Substitutions in an antibody Fv directed at a bacterial DUF1902 domain-containing protein

The Fv covered a helical face of its target, a bacterial DUF1902 domain-containing protein, together with the neighboring strand and loops. All structures and outcomes here came from computation, and none was measured experimentally.

Target: MNKTKCDVSAFWDESAQVWTAESETVPGLATEAETLEGLTQKLRTLVPELLQLNRMIEDVSVNEIEIQITSHRQETIQIAR

Starting Fv: VH: QVQLQESGPGLVKPSETLSLTCTVSGFSMKFYLFHWVRQAPGKGLEWLGVIDGDGQTLYNTPFTSRLTISVDTSKNQFSLKLSSVTAADTAVYYCARYEDGSFDHWGQGTLVTVSS VL: EIVLTQSPDFQSVTPKEKVTITCRASQSVDDRLHWYQQKPDQSPKLLIKHANELESGIPSRFSGSGSGTDFTLTINSLEAEDAATYYCQQSNNYPYTFGQGTKLEIK

Co-folded model of the target and the binder:
């Protein structure tokens, strides 16, 4: 039973109003979604595909893949006088 | 509007190289995987291979020595070259976009005939 | 390589009847099984993804079921426009594979 661990960083793009995803452990990972929930759904399909494409796993059905998603968002809060 | 369109010569001589281009529009290639699928006349669908936006490829086993898939994101294109063709390579060739586990958009297909 | 075997290869059917097409995988593909419709001289069209999820714009008379190795595409109340060849496809493992196809004709 092999458990593959993947680290995904999600960044809020204020100008595009989407979360973007990238990863050092999943080569070629690039995707976007309007919500973190939508991003997570895309990652469930895309991460196994990219791991197979990069020959890091051979059979998705016999492996477990653990995805750790770290989200980054900066906001400025204006305080009325 | 998402669109994919195959282009290339419809007739190729035996032993030569079949070369096709798929031009895409309406979306960014960076976020998707791209596939080639073919269909011999009167036969079923045969998966050939996949490429991502960074050019990483994987080919169906019978084609590993003859098939090259490449991508040019600056031109919104990905391409197929199949070397040393025979009559068995006569087929309609489709390009397809892969999203969320399935082929959600296909080109119209182009017939390539291998004949003297 | 995962082999997908469809049944039947061919079926002649009467409009408004229920049609069932099966797809059996040589090993488990979980829910990573998808269905396509292909009419003569046209490219394939996605109907069902992930065994049972209807693609946007596809009529509700189409449905899918199954998981693991045994899958079914159902057409409830067949219409004349449903005359086509139907393919299952798995995306669990590279290489991706298709079933051999099931051709439906209208009587």

Numbering is sequential along each chain; binder residues are marked VH or VL, and unmarked residues are the target's. Initially, VH Tyr98, VL Tyr94 and VL Tyr96 hydrogen-bonded to Glu49, while CDR-H2 lay against Leu53.

Trial 1. VH F31Q + L33Y altered CDR-H1, where VH Phe31 rested on Ala30, Thr31 and Glu32, and VH Leu33 on Glu49. The variant was far inferior to the starting design by the score. It could not be placed reliably, so loss of the flat ring and crowding by tyrosine remained only possible causes.

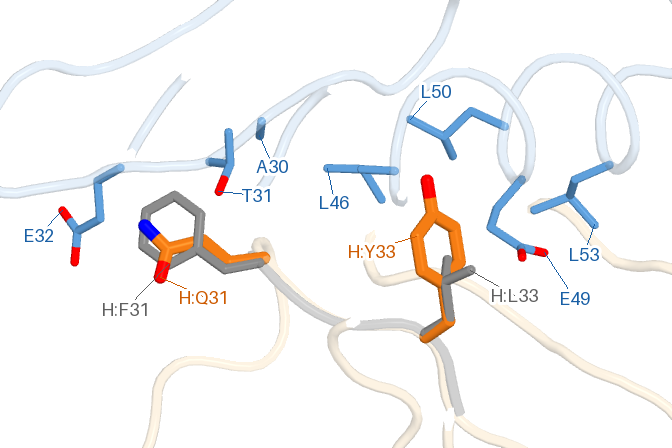
VH F31Q + L33Y overlaid on the starting pose near Ala30, Glu32 and Glu49, with old side chains gray, new ones orange and target residues blue. In every panel, a dashed line is a polar contact in that particular model; the text counts only contacts that most of the models share.

Trial 2. VH G101L + VL S91R enlarged CDR3 residues that grazed Thr45 and Glu49, respectively. The pair was computed to be highly unfavorable. No dependable binding mode emerged, perhaps because one or both side chains were too large to fit against the helix.

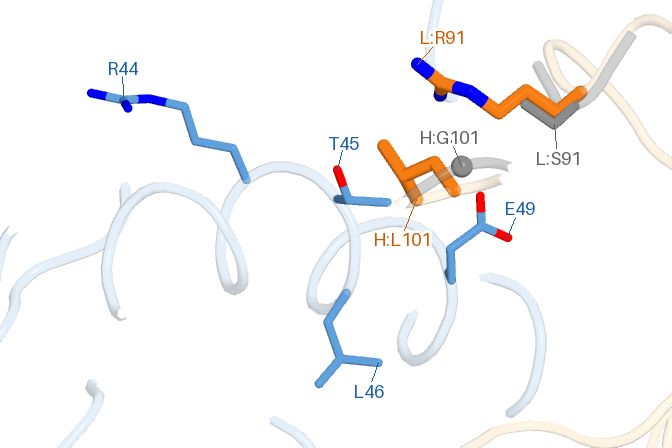
VH G101L + VL S91R overlaid on the starting pose beside Thr45 and Glu49.

Trial 3. In VH D52Y + VL Y94N, the outgoing aspartate touched Leu53, while the outgoing tyrosine bonded to Glu49 and leaned on Gln52. By the score, the result was much inferior. Its placement was uncertain; asparagine may have been too short to reach Glu49, or the new ring poorly accommodated.

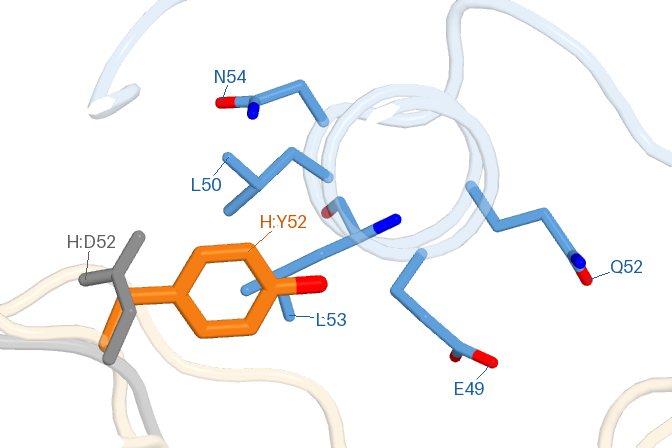
VH D52Y overlaid on the starting pose near Leu50 and Leu53.

Trial 4. VH F31Q + VL Y94S exchanged the rings contacting Ala30 to Glu32 and the Glu49/Gln52 site for smaller polar groups. This was computed to be strongly unfavorable. No trustworthy complex formed, plausibly because two separate patches lost aromatic packing at once.

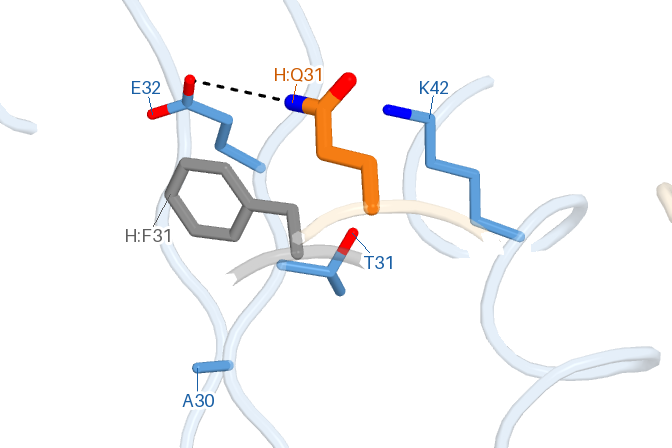
VH F31Q beside Ala30, Thr31 and Glu32.

Trial 5. VL N92D + Y94V replaced an asparagine that skimmed Gln52 and Asp59 to Ser61, and a tyrosine bonded to Glu49. The variant was greatly inferior by the score, and its orientation was unresolved. Valine cannot hydrogen-bond through its side chain, and aspartate might have repelled Asp59.

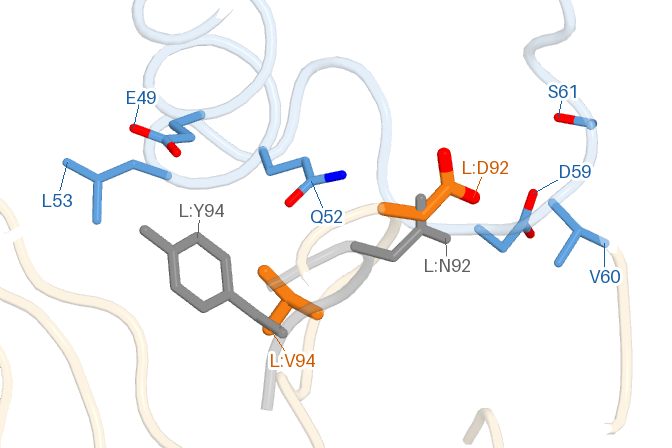
VL N92D + Y94V with Glu49, Gln52 and Asp59.

Trial 6. VH Q56N + VL R32L shortened a glutamine lying on Leu53 and removed a CDR-L1 arginine with no persistent partner. The score was essentially unchanged, and the starting design remained the incumbent. VH Asn56 kept Leu53 and bonded to Asn54, VL Leu32 brushed Thr45, and VH Val50 and VH Leu58 gained packing. Both substitutions seemed tolerated, although the added contacts brought no benefit.

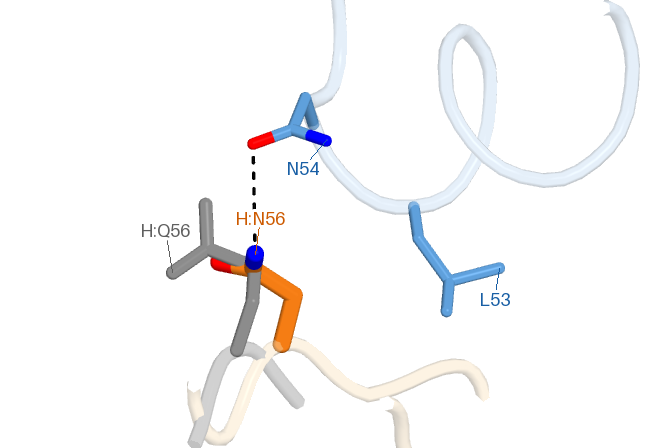
VH Q56N beside Leu53 and Asn54.

Trial 7. VH D54E + G101A added one carbon each to residues in marginal contact with Gly28 and Thr45. The pair was far superior by the score and became the incumbent. VH Glu54 now packed against Gly28 and VH Ala101 against Thr45, while VH Leu33 gained Leu50 and VL Tyr94 gained Leu53. Modest extensions probably filled small gaps, one of which leucine may have overfilled in trial 2, but neither substitution was tested alone.

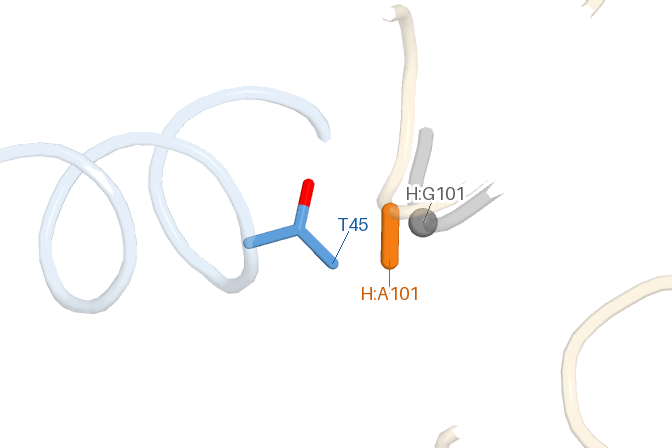
VH G101A beside Thr45.

Trial 8. VH F31V + L58H changed the ring covering Ala30 to Glu32 and a CDR-H2 leucine resting on Leu53 and Arg55. Against the new incumbent, it was computed to be very unfavorable. No reliable arrangement was found; valine may have covered too little of the strand, or histidine may have been too polar for Leu53.

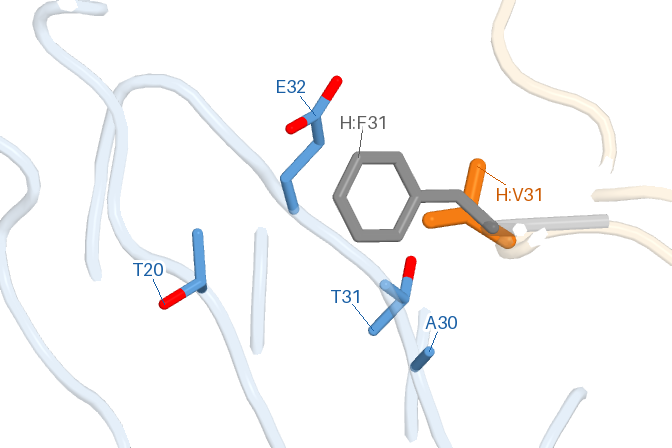
VH F31V with Thr20, Ala30, Thr31 and Glu32.

Trial 9. VH Q56Y + VL Y94H replaced the glutamine on Leu53 and the tyrosine engaging Glu49, Gln52 and Leu53. The computed effect was about neutral, and the incumbent stayed. VH Tyr56 lay against Leu53 and Asn54, and VL His94 bonded to Glu49 and Gln52, amid gains and losses elsewhere. A polar ring apparently could stand in for VL Tyr94.

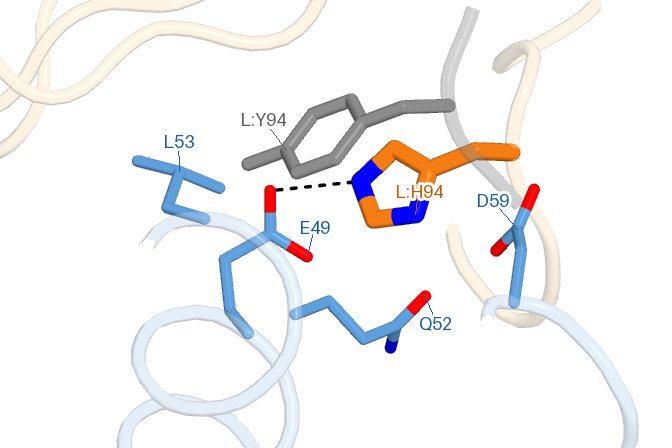
VL Y94H near Glu49, Gln52 and Leu53.

Trial 10. VH Y98L + VL R32L removed a CDR-H3 tyrosine that now bonded to the Thr45 backbone and packed against Glu49, and an arginine loosely touching the Arg44 region. The variant was inferior by the score. Both leucines made only glancing contact, and the packing gained by VH Leu33 and VL Tyr94 in trial 7 disappeared. Since VL R32L had seemed tolerated in trial 6, tyrosine loss was the likelier cause.

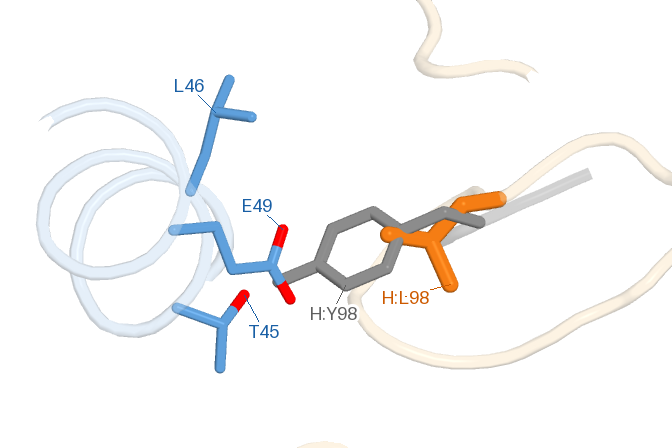
VH Y98L with Thr45, Leu46 and Glu49.

Trial 11. VH D52Y + VL Y96N substituted the aspartate on Leu53 and another hydrogen-bond partner of Glu49. This combination was computed to be severely unfavorable. VH Tyr52 reached Leu46, Leu50 and the Ala30 backbone, but VL Asn96 held no lasting contact and VH Gln56 left Leu53. The new packing presumably could not offset a lost Glu49 bond and a rearranged CDR-H2.

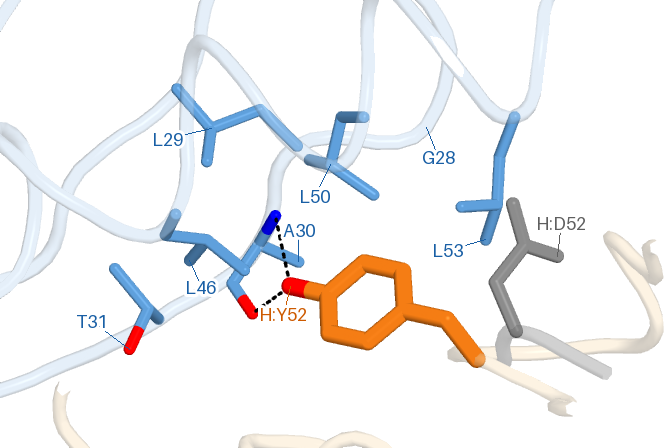
VH D52Y among Ala30, Leu46, Leu50 and Leu53.

Trial 12. VH E99D + VL N92L changed a glutamate salt-bridged to Lys42 and an asparagine bonded to Ser61 and, through the backbone, Gln52. Superior by the score, the variant became the incumbent. The salt bridge and backbone bond persisted, though the Ser61 bond did not. VH Gln56 gained a bond to Asn54 and VL Asn93 one to the Val60 backbone, while VH Asp100 traded its Thr45 bond for packing against Lys42. The benefit may have come from neighboring residues settling, and could not be assigned to either substitution.

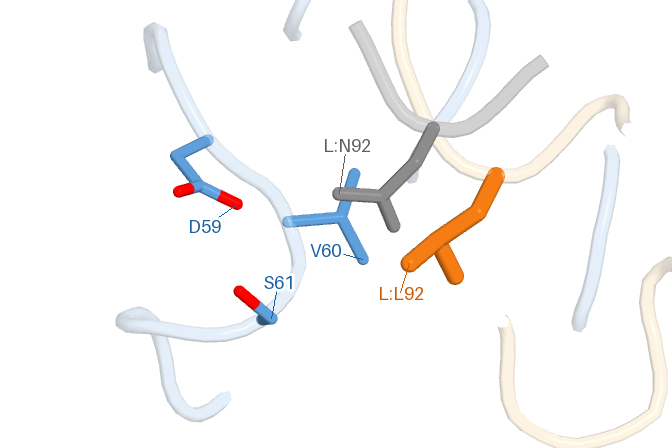
VL N92L near Asp59, Val60 and Ser61.

Trial 13. VH D52I + S102A replaced the aspartate on Leu53 and a serine without stable target contact. By the score, the pair was far inferior to the updated incumbent. VH Ile52 only grazed Gly28, Leu50 and Leu53. Although VH Tyr98 regained its Glu49 bond, VH Leu33 lost Leu46 and Glu49, and VH Thr57 lost its backbone bond to Arg55. The branched isoleucine may have distorted CDR-H2, though the serine could also have supported CDR-H3.

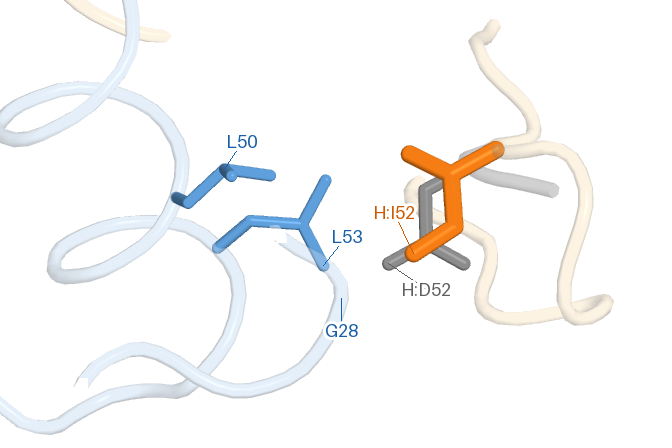
VH D52I with Gly28, Leu50 and Leu53.

Trial 14. VH Q56N + VL Y96R altered the glutamine contacting Leu53 and Asn54 and a tyrosine that both bonded to and packed against Glu49. The substitutions were computed to be unfavorable. VL Arg96 formed a salt bridge with Glu49, VH Asn56 kept only Asn54, and VL Leu92 lost its Gln52 bond. Given the earlier tolerance of VH Q56N, charge pairing was probably a poor replacement for the tyrosine's fit.

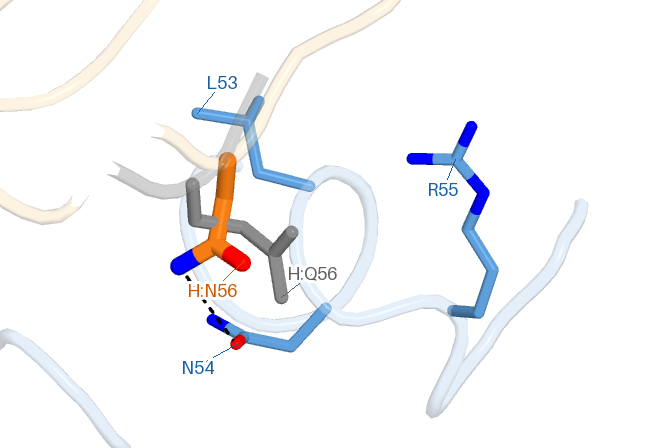
VH Q56N near Leu53, Asn54 and Arg55.

Trial 15. VH K30Y + F31H exchanged a lysine that scarcely reached Ala30 and the phenylalanine spanning Thr20 and Ala30 to Glu32. The result was inferior by the score. VH Tyr30 stayed peripheral, VH His31 kept Ala30 to Glu32 but lost Thr20, and VL Tyr94 lost Leu53. A smaller, more polar ring seemed to cover the strands only partly.

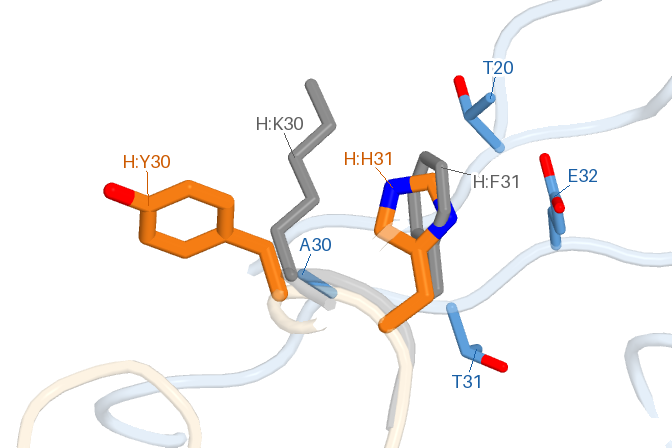
VH K30Y + F31H with Thr20, Ala30, Thr31 and Glu32.

The best design was that of trial 12, carrying VH D54E + E99D + G101A + VL N92L. It was far superior to the start by the score, with a confidently predicted interface.

Final Fv: VH: QVQLQESGPGLVKPSETLSLTCTVSGFSMKFYLFHWVRQAPGKGLEWLGVIDGEGQTLYNTPFTSRLTISVDTSKNQFSLKLSSVTAADTAVYYCARYDDASFDHWGQGTLVTVSS VL: EIVLTQSPDFQSVTPKEKVTITCRASQSVDDRLHWYQQKPDQSPKLLIKHANELESGIPSRFSGSGSGTDFTLTINSLEAEDAATYYCQQSLNYPYTFGQGTKLEIK

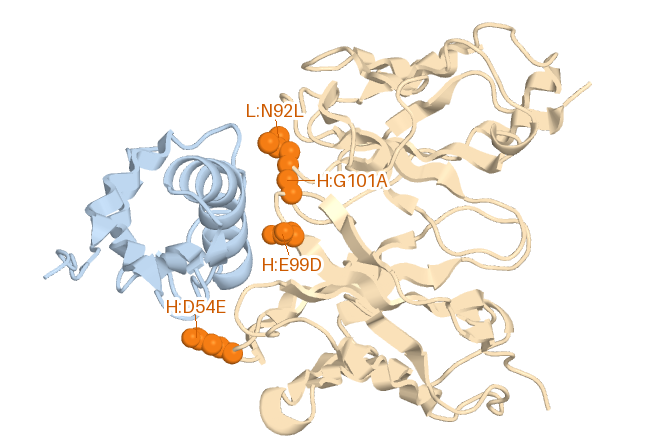
The final complex, with the target pale blue, the Fv pale orange and side chains differing from the start as orange spheres.

Overall, the predictions favored polar aromatic rings around Glu49: tyrosines at VH 98 and VL 96, and tyrosine or histidine at VL 94. They favored VH Phe31 over the strands, VH Leu33 against the helix, VH Asp52 and VH Leu58 beside Leu53, and an acid at VH 99 facing Lys42. Small extensions toward Gly28 and Thr45, namely VH Glu54 and VH Ala101, were jointly preferred, as was VH Asp99 with VL Leu92, while VH 56 appeared permissive. Because substitutions always came in pairs, each preference is an inference. Predicted binding was best served by avoiding nonaromatic replacements for the interface rings, bulky residues at VH 101 and VL 91 together, and large hydrophobic side chains at VH 52.